A phenylalanine on an exposed strand is the most distinctive residue of this site on a Rhizobium leguminosarum metalloprotease: it offers a binder both a backbone edge to pair with and a ring to pack against.

Target sequence: MNVTPAFAFYDEENAQASPDINPRVAGTWGTVLFGRPLFRKEMEVQDKTGLTVIAIIAHEFAHIHQYALNLDKELLEGQPTVKRLELHADILAGFFLGARKREAPSLSMYSAGEVFNRIGDSKFTDRNHHGTPLERVSASQFGFDRGRTGDYSLDTIVKEGVNYVKDL

Starting 65-residue minibinder: RIRKLKSKGFSMPLVEDEDDIKLALIVIILFAYLFGDAVDEDDGEVVDVGSDEEFQAKLSEALDQ

Predicted complex (target, then binder):
Amino acid sequence: MNVTPAFAFYDEENAQASPDINPRVAGTWGTVLFGRPLFRKEMEVQDKTGLTVIAIIAHEFAHIHQYALNLDKELLEGQPTVKRLELHADILAGFFLGARKREAPSLSMYSAGEVFNRIGDSKFTDRNHHGTPLERVSASQFGFDRGRTGDYSLDTIVKEGVNYVKDL
Amino acid sequence: RIRKLKSKGFSMPLVEDEDDIKLALIVIILFAYLFGDAVDEDDGEVVDVGSDEEFQAKLSEALDQ
Repeated sequence: MNVTPAFAFYDEENAQASPDINPRVAGTWGTVLFGRPLFRKEMEVQDKTGLTVIAIIAHEFAHIHQYALNLDKELLEGQPTVKRLELHADILAGFFLGARKREAPSLSMYSAGEVFNRIGDSKFTDRNHHGTPLERVSASQFGFDRGRTGDYSLDTIVKEGVNYVKDL
Repeated sequence: RIRKLKSKGFSMPLVEDEDDIKLALIVIILFAYLFGDAVDEDDGEVVDVGSDEEFQAKLSEALDQ
């Protein structure tokens, strides 16, 4: 599936994705919002390599794919929290990074879980919403390893990811 | 301002306010790192990232803006 989200900035120390169309841009579907305070914190102070921000962006793009496939309805049904949805997004984020690593093996690209484990206690990584740090590392690694093989279509990892988070 | 970024047949409009120039340049570099390249459809400018050295050099330059 080919998605066309808008990417915009806002003034929270957070990042998010929604199925909403950005009113300033025609011809898009979904919006990724990246908070200016979070962007500056990570890029100018915490991790100037950019790899933390890349992992966060990949996670938000995963949500755009989920919404486009109506996976939010399936993964939230009967659940007390958004944990299945968020861990599935971690699988897809890991998959995107793994596929990139396969294309360019010399890059230091690694699973999003390694990043999320490092920043574990932030609002972005709230365990009630995202699962434990270990669960996030495992989910991200599941996707990353499969992205690196070149043997998985996006549709396949989406379906295997649904099975993964339902079997936890 | 709206920049229409393209890579490998998909596009992502980048919506920026007047104070976002530095952030937008960094996002373009991150987009290229994640997808291999980024093409600005308005001026045809291409950003390629094929190595960690190239990536860090571009980021360092943008962060110095």

All structures and binding outcomes here were computed, and none was measured. In the starting model, the binder's second strand paired with that residue, target Phe7, while its first helix covered a hydrophobic surface and its second reached neighboring loops. Each mutant was compared with the baseline, the best design up to that point.

Leu23→Trp enlarged a first-helix residue that lay against target Phe9, Arg36, Phe39 and Arg40. Predicted binding hardly changed, and Leu stayed. The indole kept those partners and hydrogen-bonded to target Glu44, but contacts lost elsewhere may have offset the gain.

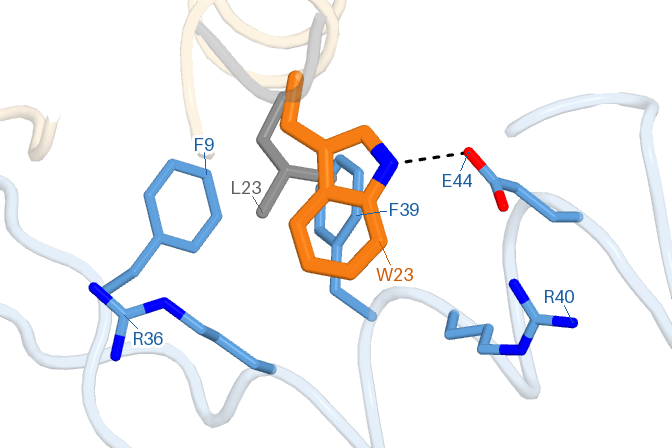
Leu23→Trp beside target Phe9, Arg36, Phe39, Arg40 and Glu44, with the old side chain gray, the new one orange and target residues blue. Here and below, any dashes link polar atoms that lie close in one sampled model; the text goes by what most predictions agree on, which may be fewer bonds.

Next door, Ala24→Ile replaced a methyl group that only grazed target Phe9. The mutant scored level with the baseline and was set aside. Ile reached the ring as binder Leu14 lost it, suggesting an even trade.

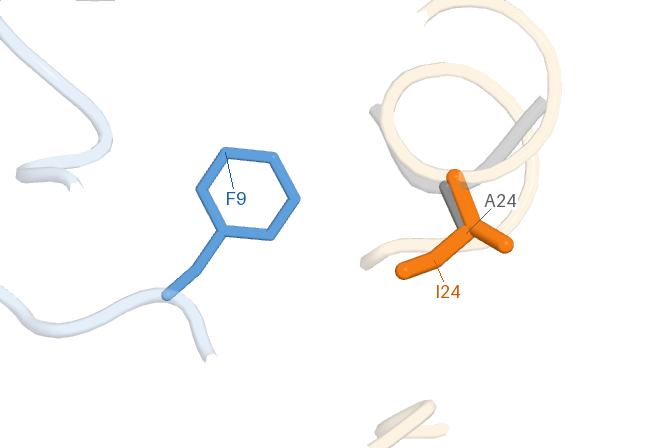
Ala24→Ile next to target Phe9.

Leu30→Lys changed a first-helix residue resting on target Val53 and Ile54. It was predicted to weaken binding severely. No reliable binding pose emerged, probably because burying a charge among hydrophobic side chains is costly.

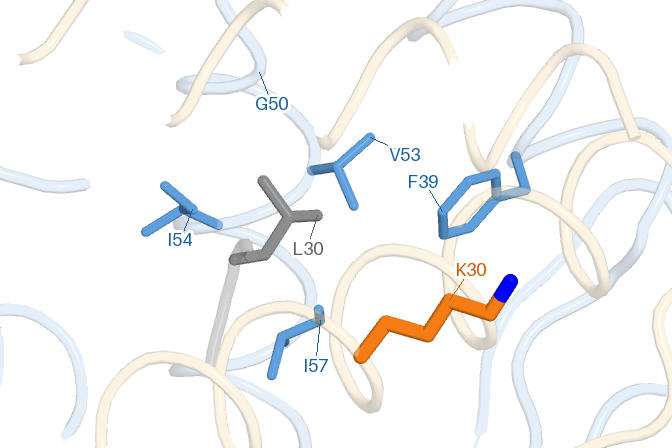
Leu30→Lys laid onto the baseline pose, near target Val53, Ile54 and Ile57.

Gly9→Leu/Phe10→Gly/Leu23→Ile altered a loop residue and a strand residue that brushed the target's N-terminus, along with the helix leucine beside target Phe9. The combination scored below the baseline. Neither Leu9 nor Gly10 held a steady contact, Ile23 no longer reached target Arg40, and binder Met12 left target Phe61. No single mutation could be blamed.

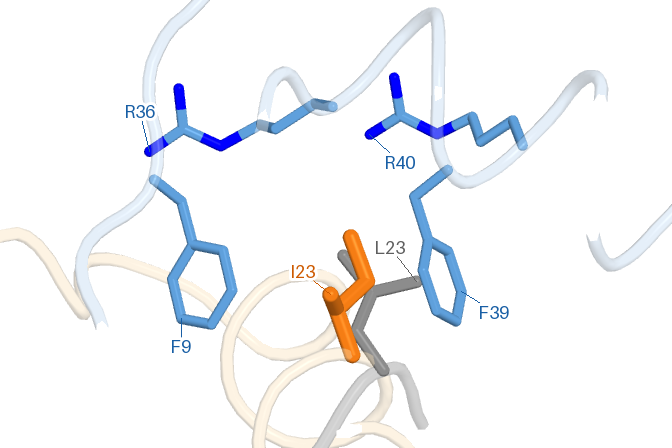
Leu23→Ile among target Phe9, Arg36, Phe39 and Arg40.

Tyr33→Lys replaced a ring late in the first helix that touched target Leu51, Ile54, Leu107 and Met109, while its backbone hydrogen-bonded to target Arg100. This mutant fell far below the baseline and could not be placed confidently. The likely problem was a charged tip in a greasy recess.

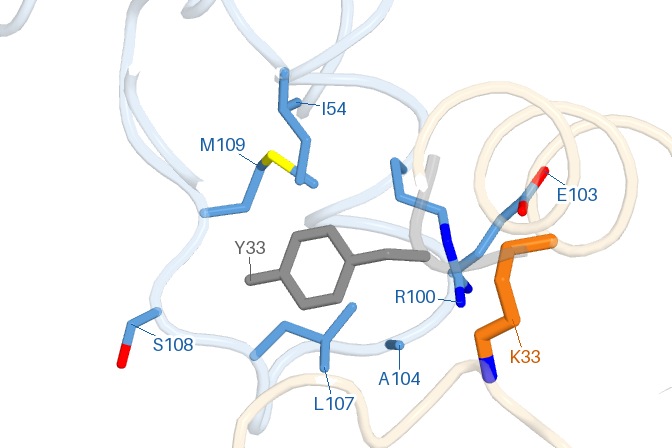
Tyr33→Lys overlaid on the baseline pose, with target Ile54, Arg100, Leu107 and Met109.

Leu30→Ile moved the branch point of the side chain on target Val53 and Ile54. It was predicted to strengthen binding and became the baseline. Ile kept both partners, while binder Leu34 gained target Ile54 and Ile57, and the backbone of binder Ala32 bonded to target Arg100. The new shape may have seated the helix better while keeping the patch nonpolar.

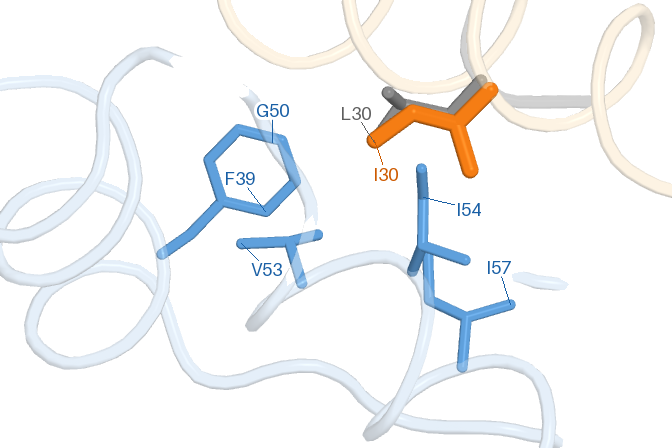
Leu30→Ile facing target Val53, Ile54 and Ile57.

In the second helix, Gln56→Ser shortened a residue that leaned on target Thr49 and hydrogen-bonded to its backbone. The mutant scored below the new baseline. Ser made no lasting contact, presumably being too short to span the gap.

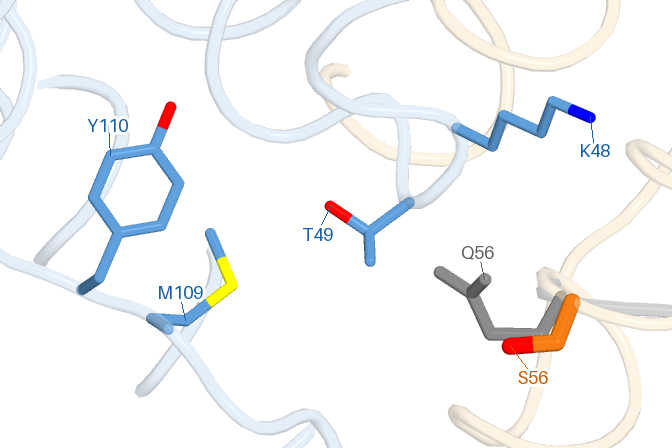
Gln56→Ser near target Lys48, Thr49, Met109 and Tyr110.

Tyr33→Leu exchanged the ring, now lying against target Ile54 and Leu107, for a smaller branched group. Predicted binding weakened sharply, with no dependable pose. Hydrophobicity alone was apparently insufficient here, and reach or shape probably mattered too.

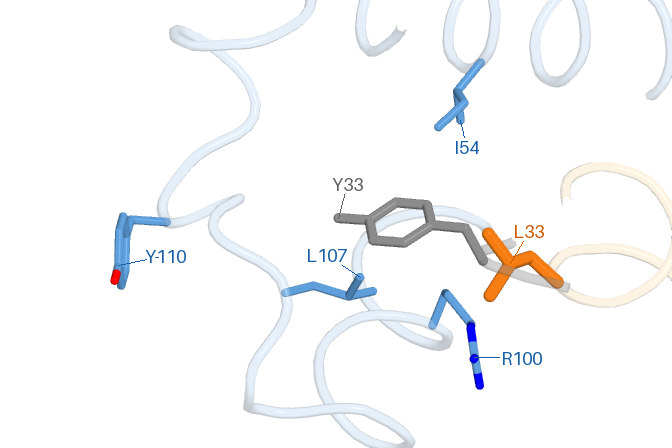
Tyr33→Leu with target Ile54, Arg100, Leu107 and Tyr110.

Leu34→Met lengthened the adjacent helix residue, which touched target Ile54 and Ile57. It scored about even and was not kept. Met retained both contacts and added target Ala58, so this spot seemed to accept either nonpolar shape.

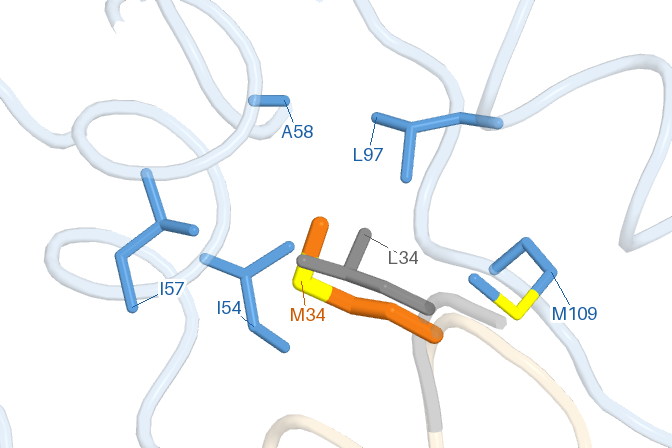
Leu34→Met beside target Ile54, Ile57 and Ala58.

Ala32→Gln added a polar side chain to a first-helix residue whose only contact was its backbone bond to target Arg100. The mutation was predicted to weaken binding. That bond survived, and packing elsewhere showed both gains and losses, so the contacts offered no clear explanation.

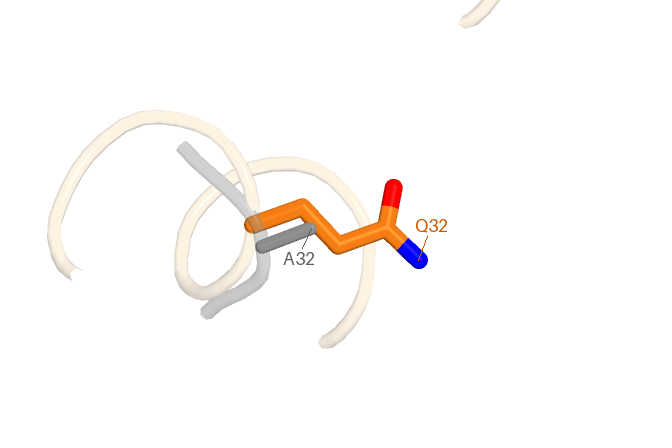
Ala32→Gln, with no target residue close enough to draw.

Val15→Ile enlarged a strand residue that paired with the backbone of target Phe7 and touched target Ala8 and Arg24. Predicted binding was essentially unchanged, so Val remained. Ile swapped Arg24 for target Val25 but preserved the pairing, which was probably what counted.

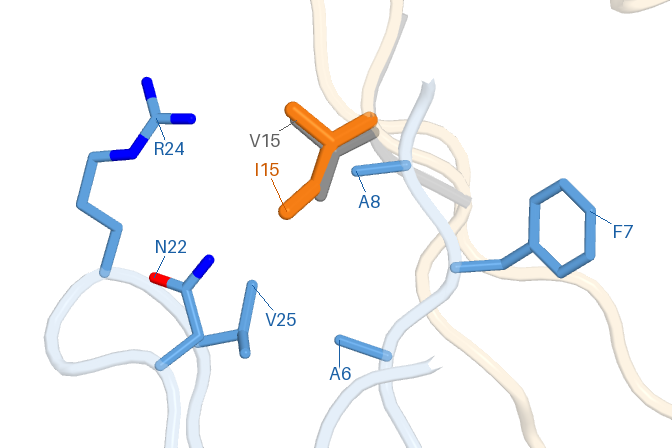
Val15→Ile alongside target Phe7, Ala8, Arg24 and Val25.

Ile30→Pro changed the helix position over target Val53 and Ile54. It scored far below the baseline, and no trustworthy complex was obtained. Proline lacks the backbone NH needed for helical hydrogen bonding and likely distorted this segment.

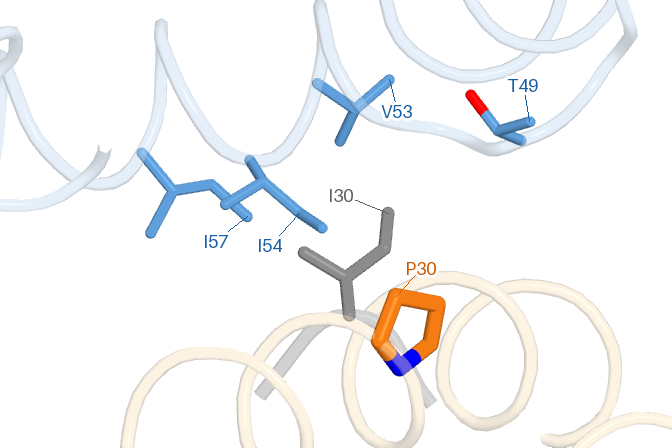
Ile30→Pro near target Val53, Ile54 and Ile57.

Gln56→Glu put a carboxylate in place of the amide bonded to the backbone of target Thr49. Binding was predicted to weaken greatly. Glu held no steady contact, and the distant binder Pro13 lost its backbone bond to target Phe7. Charged Glu cannot donate a side-chain hydrogen bond, and an unpartnered charge might explain why it cost more than Ser.

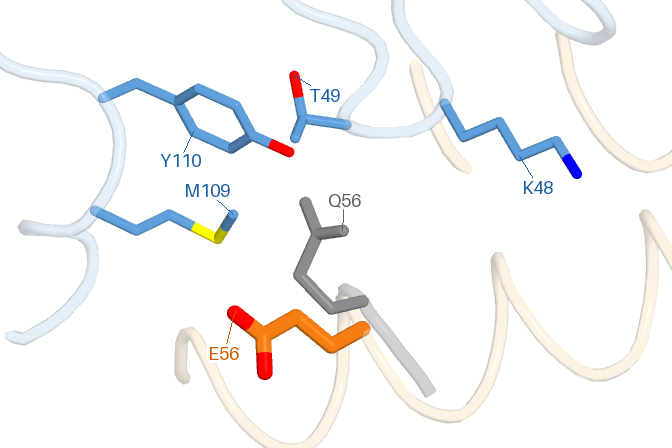
Gln56→Glu with target Lys48, Thr49, Met109 and Tyr110.

Leu63→Ala trimmed a residue near the binder's C-terminus that rested on target Met43 and Lys48. The mutant roughly matched the baseline and was not adopted. Ala gave up both contacts, suggesting that they contributed little.

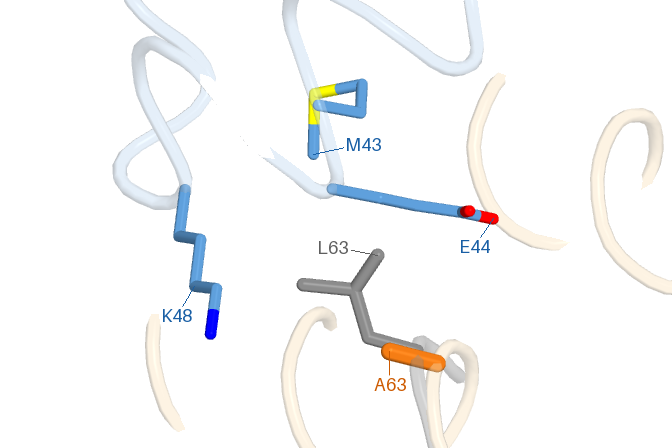
Leu63→Ala opposite target Met43, Glu44 and Lys48.

Asp52→Val replaced a second-helix residue that touched target Leu107 and hydrogen-bonded to the backbone and side chain of target Ser108. It landed far below the baseline, without a credible pose. Val cannot make those side-chain bonds, and it may also suit the start of a helix less well.

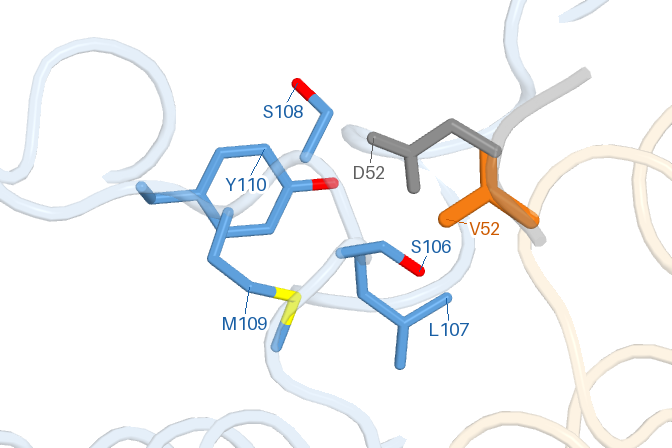
Asp52→Val by the target loop from Ser106 to Tyr110.

Pro13→Lys changed a strand residue that paired with target Phe7 and lay against target Val25 and Thr28. This mutant scored above the baseline and was carried forward with Ile30. Lys kept those contacts, added backbone pairing with target Pro5 and bonded to the backbone of target Ala26. Nearby, binder Phe10 reached target Phe96, although binder Asp17 lost its salt bridge to target Arg24. Supplying the NH that proline lacks plausibly extended the strand pairing.

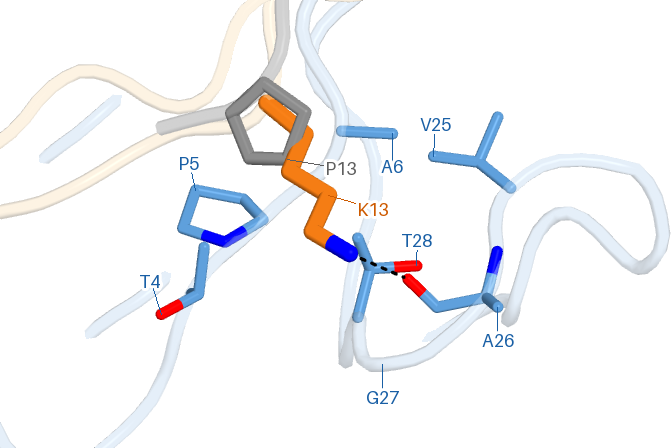
Pro13→Lys among target Pro5, Val25, Ala26 and Thr28.

Ala24→Ile/Tyr33→Met/Phe55→Ala altered the alanine near target Phe9, the tyrosine on target Ile54 and Met109, and a second-helix ring that also touched Ile54. Together they were predicted to strengthen binding, and all were kept. Ile24 packed against Phe9, while Ala55 merely skimmed target Leu107. Met33 preserved the tyrosine's contacts and added a backbone bond to target Tyr110, perhaps fitting because it is longer and more flexible than Leu and, unlike Lys, uncharged. Ala24→Ile alone had been neutral on an earlier baseline and the others were never isolated, so the credit belonged to the combination.

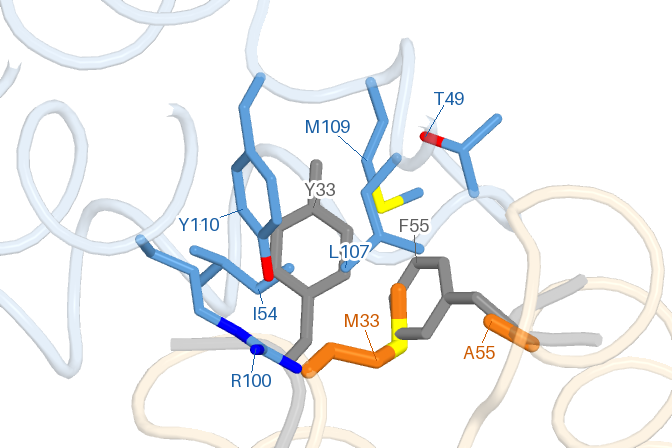
Tyr33→Met/Phe55→Ala with target Ile54, Arg100, Leu107, Met109 and Tyr110.

The best design overall therefore carried Pro13→Lys/Ala24→Ile/Leu30→Ile/Tyr33→Met/Phe55→Ala. It scored far above the starting binder and had a confidently predicted interface.

Final sequence: RIRKLKSKGFSMKLVEDEDDIKLILIVIIIFAMLFGDAVDEDDGEVVDVGSDEEAQAKLSEALDQ

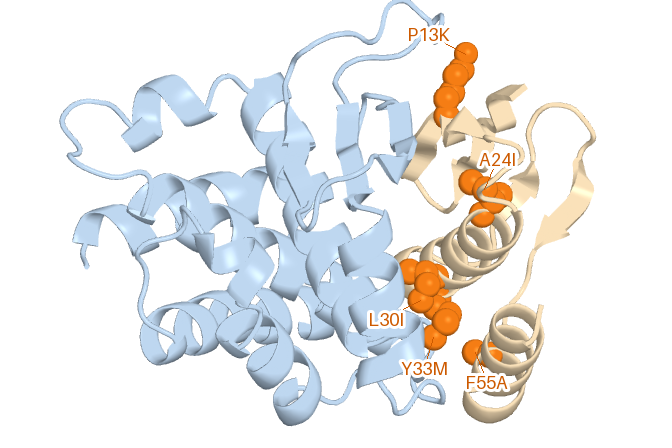
The final complex, with the target pale blue, the binder pale orange and side chains that differ from the start as orange spheres.

For this target, the predictions favored a binder strand paired with target Pro5 and Phe7, with a free backbone NH at binder position 13 and Val or Ile at 15. Beside it they favored a nonpolar helix face: Leu or Trp at 23 over target Phe9 and Phe39, then Ile at 30, Tyr or Met at 33 and Leu or Met at 34 around target Ile54. On the second helix they preferred specific polar groups, binder Asp52 for target Ser108 and binder Gln56 for the backbone of target Thr49. Bulk at binder position 63 appeared dispensable, as did the ring at 55 in the combination tested. The changes to avoid, by these predictions, were Lys at 30 or 33, Pro at 30, Leu at 33, Gln at 32 and the loss of the hydrogen bonds at 52 and 56.